The target is a GNAT family acetyltransferase from Bacillus wiedmannii, or possibly one domain of it. Its site is a surface of strands and loops that mixes hydrophobic and charged side chains. The binder is a nanobody, numbered sequentially along its chain.

Target: MDAYKVKIDHVEYEVEKTLKETNGYVFLVEFAGGSQWVDEDDTREVLFECDECGRETWVEAGTWALNRGFCYSCNCDYEGG

Starting binder: QVQLVESGGGLVQAGGSLRLSCGASGTIYRIAQMGWYRQASGKQRELVASILDEGNTNYADSVKGRFTISRDNAKNTVYLQMNSLKPEDTAVYYCKAIDVYGEYANYYWGQGTQVTVSS

Here is the predicted structure of the unmutated complex.
Amino acid sequence: MDAYKVKIDHVEYEVEKTLKETNGYVFLVEFAGGSQWVDEDDTREVLFECDECGRETWVEAGTWALNRGFCYSCNCDYEGG
Amino acid sequence: QVQLVESGGGLVQAGGSLRLSCGASGTIYRIAQMGWYRQASGKQRELVASILDEGNTNYADSVKGRFTISRDNAKNTVYLQMNSLKPEDTAVYYCKAIDVYGEYANYYWGQGTQVTVSS
């Protein structure tokens, strides 16, 4: 999964790079003063293309959908529902 | 596995200075970012300063002009020079590092070092 944007305190920021860590992701985020690595736990939502259907989607940080790289709909199908 | 060990905390008068150090050890690939966070009693942990391996820095507004972050990439060590200390700087200071290997990352926290600034 490669994120395009994150929301932090209701403000959207561009993402330069996404790396996987044990329990989620870390993002290289563009701020006005320069880029900084940001943990998923410090973000509210993440914008990316769903790995299953290709739809561009916002998904909340800390969810199984984001962990799998799926939109909510595809994650629901993955979980059997 | 990476361990972070902070040192340099202690008791200091208002207006004084301290220098914190944090060394990383263990299996290190590339520490892309190191930083300092602090948590005062009864408050949320907050970012104080961070520094990328290419040298870009970021500071909380409350410490700009008083604190300076730096790193020694050869020793995988980050420093925080704290000048013009105020009682409101009293907190436990934690080191954080992000170690990057290919498409993966891990982040690590130190155990913290107490800084106490008296009037």
């Amino acid at each position: 999964m490669d994120a395009y944007k994150v929301k932090i305190d209701h403000v959207e920021y561009e993402v330069e790079k996404t790396l996987k860590e044990t329990n989620g992701y870390v993002f290289l985020v563009e701020f006005a003063g320069g880029s900084q690595w940001v943990d998923e736990d410090d973000t509210r939502e993440v914008l990316f293309e769903c790995d299953e259907c290709g739809r561009e989607t916002w998904v909340e940080a800390g969810t199984w959908a984001l962990n799998r790289g799926f939109c909510y709909s595809c994650n629901c199908d993955y979980e059997g529902g | 596995q990476v361990q972070l060990v902070e040192s340099g905390g202690g008791l200091v008068q208002a207006g004084g200075s301290l220098r914190l150090s944090c060394g990383a050890s263990g299996t290190i690939y590339r520490i892309a970012q190191m930083g300092w966070y602090r948590q005062a009693s009864g408050k949320q942990r907050e970012l104080v300063a961070s520094i990328l391996d290419e040298g870009n820095t970021n500071y909380a507004d409350s410490v700009k002009g008083r604190f300076t972050i730096s790193r020694d990439n050869a020793k995988n060590t980050v420093y925080l020079q704290m000048n013009s200390l105020k009682p409101e700087d009293t907190a436990v200071y934690y080191c954080k590092a992000i170690d990057v290997y290919g498409e993966y990352a891990n982040y690590y926290w130190g155990q913290g070092t107490q800084v106490t600034v008296s009037s």

All structures and outcomes here are model predictions, and experiments might disagree. Each trial mutates the baseline, the best binder so far.

## Trial 1

Does S50->R + N58->D + Y104->R strengthen the binder's hold?

Result: No, predicted binding is far weaker. In the baseline, S50 grazes target Q36, N58 hydrogen-bonds to it, and Y104 rests on target K20. Arginine at 104 might repel that lysine, but the variant has no reliable pose to inspect.

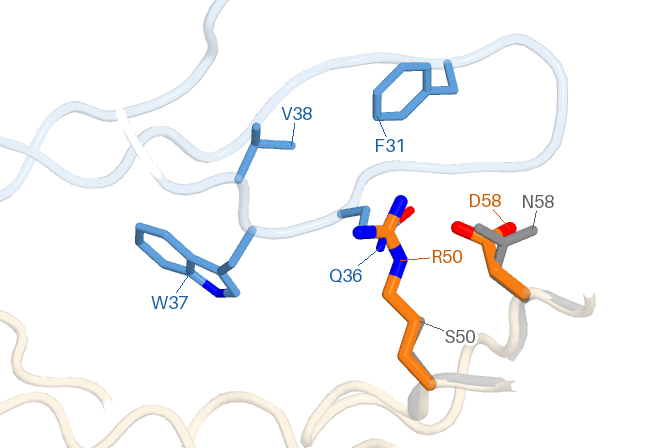
S50->R + N58->D on the earlier pose, with old side chains gray, new ones orange and target F31, Q36, W37 and V38 blue. Throughout, dashed lines are the polar contacts of just the one model drawn; only those that persist from model to model count as bonds in the text.

## Trial 2

Could S50->T + L52->I + A105->P weaken the interaction?

Result: Yes, it likely weakens it greatly, and no convincing pose emerges. Binder S50 and L52 make only glancing contacts, whereas A105 pairs backbone to backbone with target K20. Proline lacks an amide hydrogen and may disrupt that pairing.

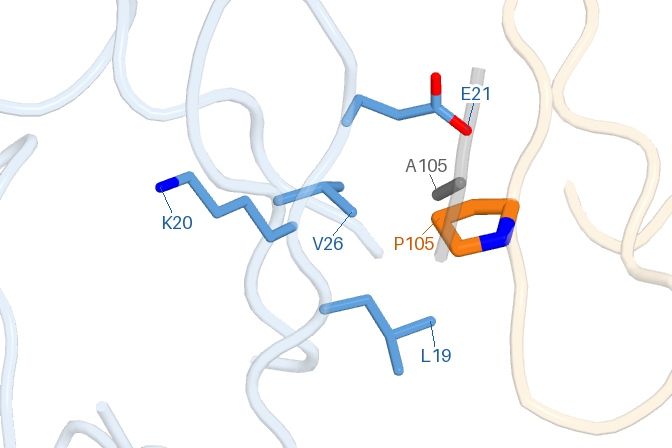
A105->P beside target L19, K20, E21 and V26.

## Trial 3

How does I98->W + V100->T + Y104->V bind compared with the baseline?

Result: Much more weakly, by prediction. These three CDR3 residues originally lie against target W37, L19 and K20, respectively. Tryptophan may crowd the surface and threonine may be too polar, but the placement is too uncertain to tell.

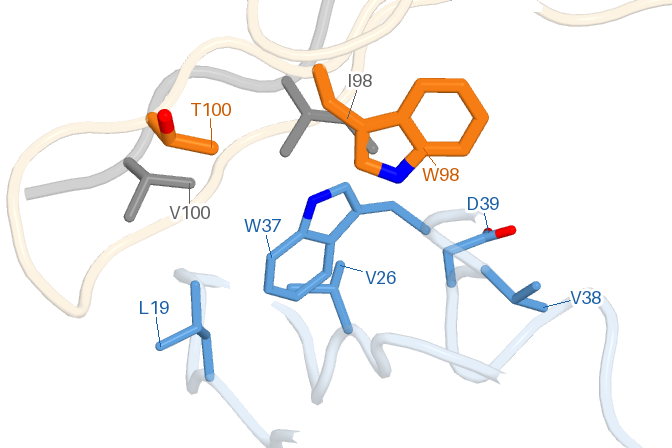
I98->W + V100->T near target L19, V26 and W37.

## Trial 4

What consequence does Y107->S have for binding?

Result: Predicted binding becomes stronger. The CDR3 tyrosine lies against target E21 and D39, while serine hydrogen-bonds to both. A small hydroxyl side chain seems to fit between these acids better than a bulky ring. This variant becomes the baseline.

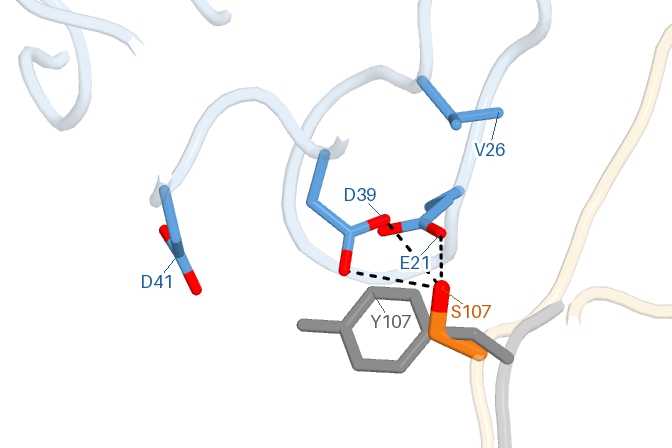
Y107->S with target E21, V26, D39 and D41.

## Trial 5

Does N56->D + E103->D + S107->I affect binding?

Result: It doesn't appear to, in the model. Binder I107 trades serine's hydrogen bonds for packing on target E21, and D103 keeps the backbone bond to target K20. Position 56 loses its faint contacts, and binder N106 its bond to target T22. The baseline stays.

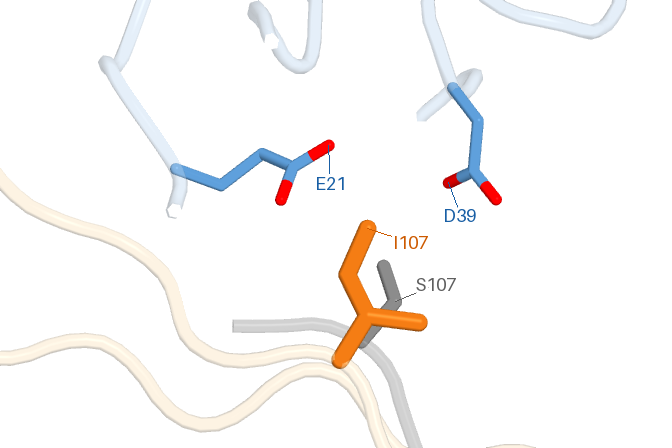
S107->I beside target E21 and D39.

## Trial 6

What does N56->S + I98->V + S107->Y do to predicted binding?

Result: Decline. The drop is large, with no dependable pose. Restoring tyrosine undoes the earlier gain, and valine may reach target W37 less well than isoleucine, though neither effect is isolated here.

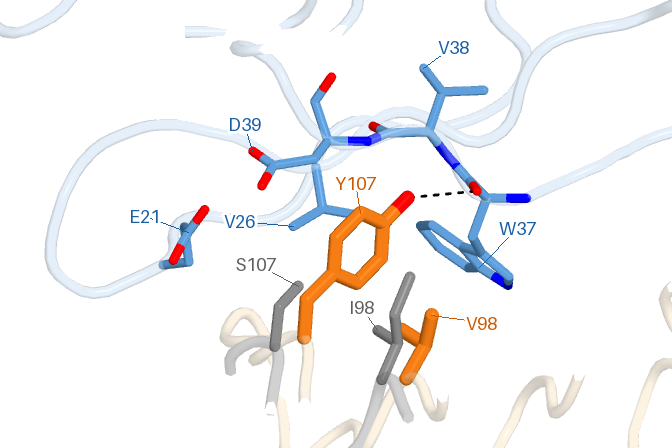
S107->Y + I98->V near target E21, W37 and D39.

## Trial 7

Does L52->N + V100->I + S107->I strengthen the binder's hold?

Result: Yes, it is predicted to. N52 turns a glancing CDR2 contact into a hydrogen bond with the target's S35 backbone. I100 reaches target W37 as well as L19, and I107 replaces serine's bonds with packing on target E21, V26 and D39.

Binder Q33 and Y37 also gain hydrogen bonds to target Q36 and D42, respectively, while binder E103, A105 and N106 each lose a contact. The three mutations share the credit and enter the baseline.

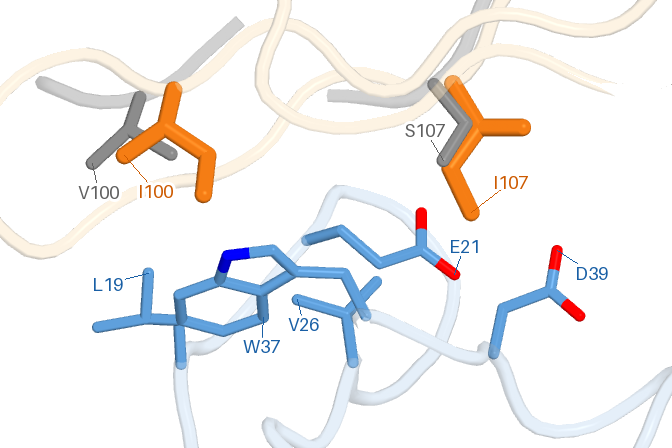
S107->I + V100->I against target L19, E21, V26, W37 and D39.

## Trial 8

Could E103->R + Y104->K + A105->G weaken the interaction?

Result: Yes, it likely weakens it severely, leaving no trustworthy pose. Two positive charges near target K20 may be repelled. Glycine also removes the methyl group that touches target V26 and may loosen the backbone pairing.

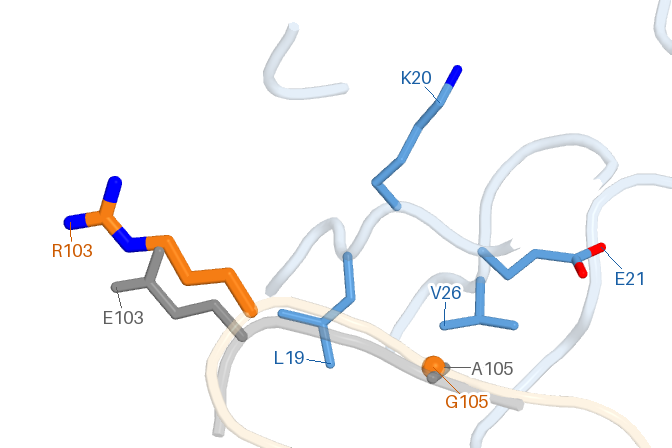
A105->G + E103->R near target L19, K20 and V26.

## Trial 9

How does I100->P + A105->Q bind compared with the baseline?

Result: Far more weakly in the model, and in a shifted pose. P100 keeps target W37 and gains a backbone bond to K17 but leaves L19. Q105 loses both the pairing with target K20 and the packing on V26, perhaps for lack of room. Binder A32 and Q33 also let go of target W37 and Q36, respectively.

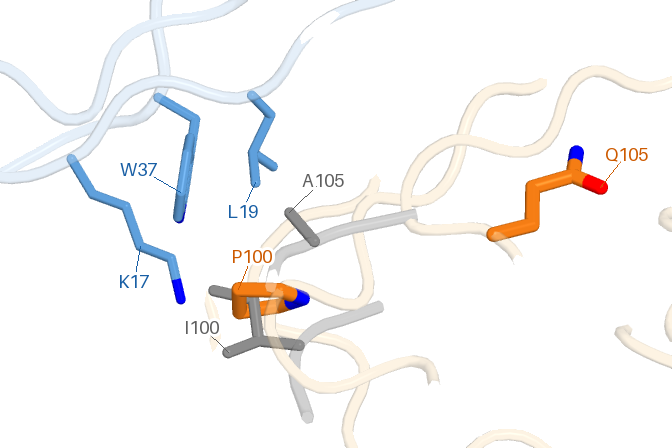
I100->P + A105->Q with target K17, L19 and W37, the old binder laid onto the new pose.

## Trial 10

What consequence does R30->L + S50->E + N56->F have for binding?

Result: Predicted binding becomes much weaker. L30 loses a faint touch on target W37, while E50 and F56 both press on target Q36, with F56 also covering G33 and G34. Binder Q33 loses its hydrogen bond to that glutamine, so the extra bulk may displace a more useful contact.

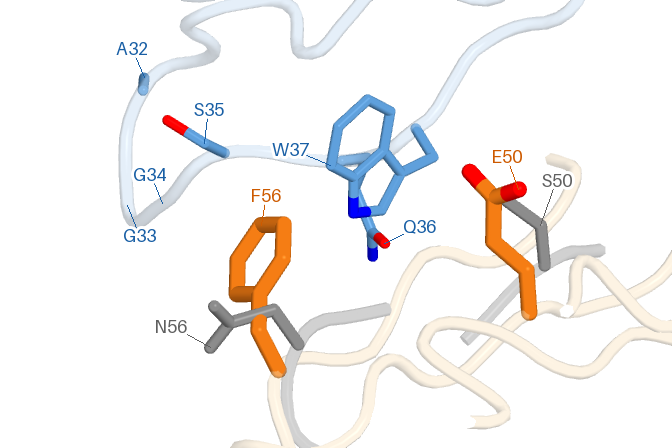
N56->F + S50->E along target G33, G34, S35 and Q36.

## Trial 11

Does N56->V + N106->H affect binding?

Result: Not appreciably, by prediction. V56 settles against target G34 and Q36, H106 gives up a marginal contact with target T22, and binder R45 loses its salt bridge to target D41. Both mutated positions seem tolerant. The baseline stays.

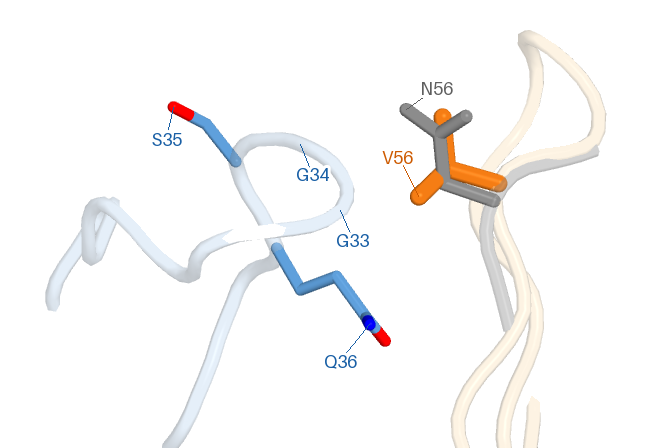
N56->V beside target G33, G34, S35 and Q36.

## Trial 12

What effect does N56->D have on predicted binding?

Result: None. Where asparagine only brushes the target, aspartate lies on target G34 and makes a backbone bond to Q36. Binder R45 loses its salt bridge and T57 its backbone bond to target Q36, so gains and losses may cancel. The baseline stays.

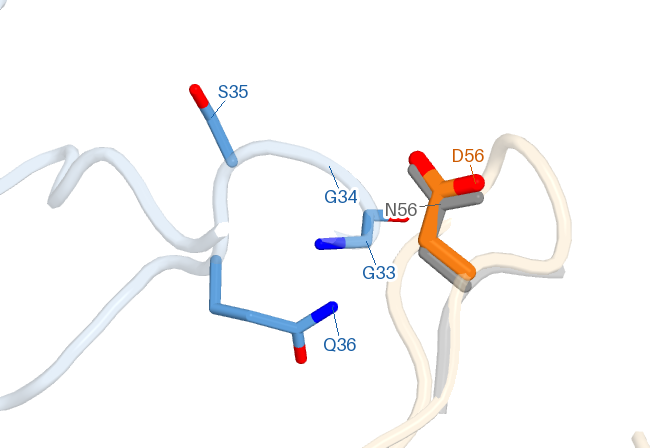
N56->D beside target G33, G34, S35 and Q36.

## Trial 13

Does I107->M strengthen the binder's hold?

Result: No, modelled binding gets far weaker. Methionine still touches target E21 and D39 but misses V26, suggesting that a compact side chain fits better than a long, flexible one. The binder's R45 and T57 bonds also go, but their loss is tolerated in trial 12.

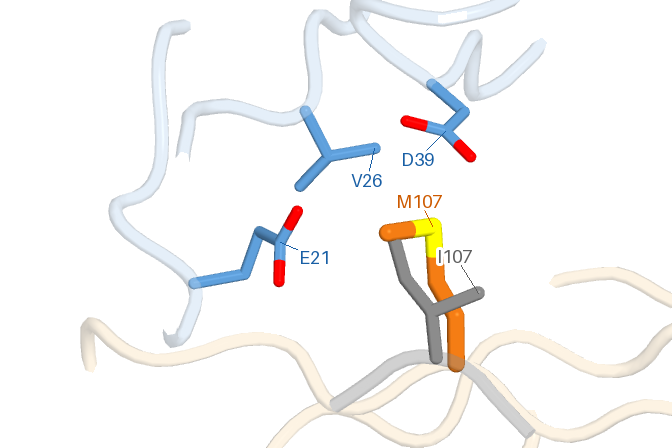
I107->M among target E21, V26 and D39.

## Trial 14

Could Q33->N weaken the interaction?

Result: Yes, it likely weakens it a great deal. This CDR1 glutamine packs against target Q36 and W37 and hydrogen-bonds to both. Asparagine, one carbon shorter, keeps only the bond to the W37 backbone, so reach appears to matter.

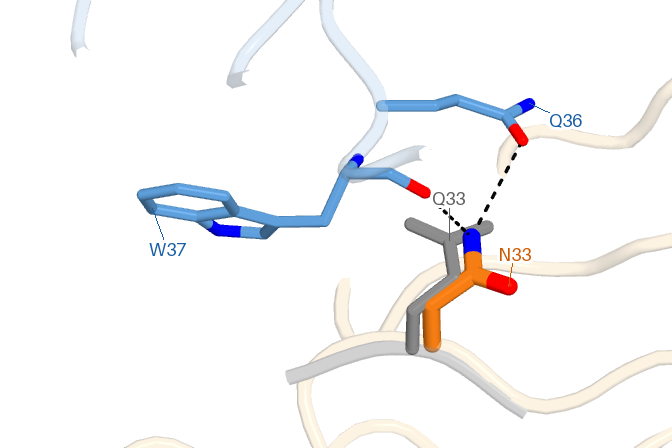
Q33->N facing target Q36 and W37.

## Trial 15

How does I31->L + N58->L bind compared with the baseline?

Result: More tightly, by prediction. N58 only skims target Q36, whereas L58 packs against it and target F31, a natural partner for leucine. Binder Y104 also gains a bond to the target's T22 backbone. Position 31 makes no lasting contact either way, so L58 is the likelier contributor, though it is not tested alone. Both mutations are carried forward.

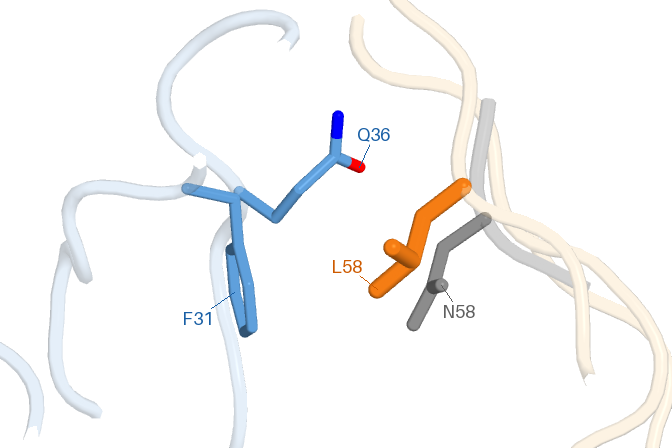
N58->L against target F31 and Q36.

## Trial 16

What consequence does N56->T + T57->Y + I107->N have for binding?

Result: Predicted binding becomes weaker. Contacts at binder positions 56 and 57 hardly change. N107 hydrogen-bonds to target D39 but leaves E21 and V26, which may cost more than the new bond repays.

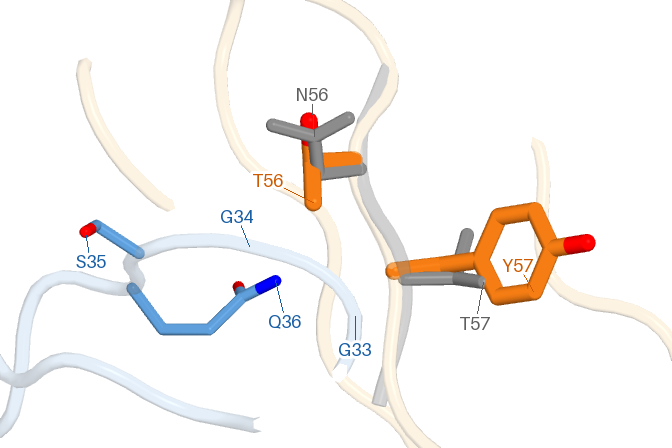
N56->T + T57->Y near target G33, G34, S35 and Q36.

## Trial 17

Does R30->G + S50->Y + T57->S affect binding?

Result: It seems to: modelled binding weakens sharply. G30 loses a faint contact and S57 changes little. Y50 lies against target Q36 and V38 and hydrogen-bonds to D42, but binder Q33 loses its bond to target Q36. As in trial 10, a larger residue at 50 may be crowding it out.

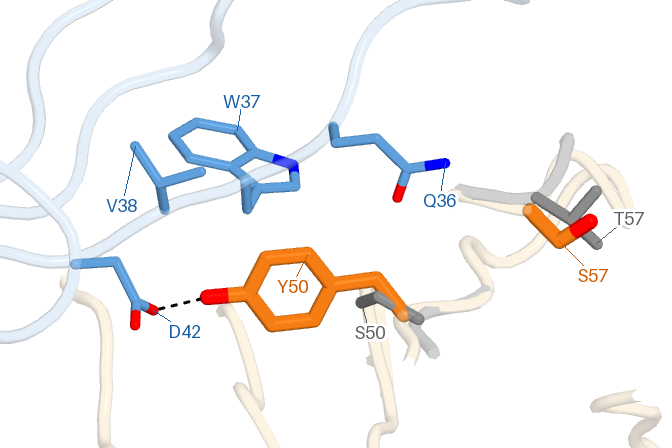
S50->Y + T57->S near target Q36, W37, V38 and D42.

## What the target wants

The best design comes from trial 15 and carries I31->L + L52->N + N58->L + V100->I + Y107->I. It is predicted to bind far better than the starting binder, with a confidently modelled interface.

Final binder: QVQLVESGGGLVQAGGSLRLSCGASGTIYRLAQMGWYRQASGKQRELVASINDEGNTLYADSVKGRFTISRDNAKNTVYLQMNSLKPEDTAVYYCKAIDIYGEYANIYWGQGTQVTVSS

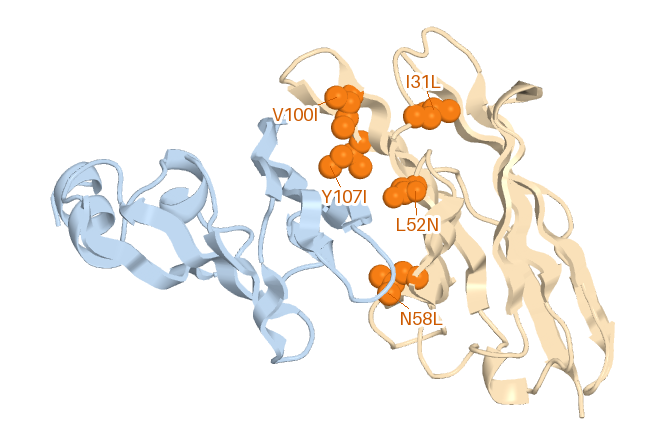
The final complex, with the target pale blue, the binder pale orange and the changed side chains as orange spheres.

The predictions favor glutamine at binder position 33, long enough to engage target Q36 and W37. Binder A32, I98 and I100 give target W37 a hydrophobic surround, with I100 also covering L19. In CDR2, N52 offers a polar bond to the target's S35 backbone and L58 a nonpolar partner for its F31.

In CDR3, the favored arrangement keeps a small A105 paired with the target's K20 backbone, an aromatic Y104 over target K20 and E21, and a compact isoleucine at 107 reaching target V26. Binder K96, R45 and Y37 meet the target's acidic D39, D41 and D42, while binder E103 pairs with target K17.

Position 56 tolerates some variation. The predictions disfavor shortening Q33 and placing methionine or tyrosine at 107. Less certainly, since these come only in combinations, they disfavor enlarging S50, replacing A105, and adding positive charge at 103 and 104.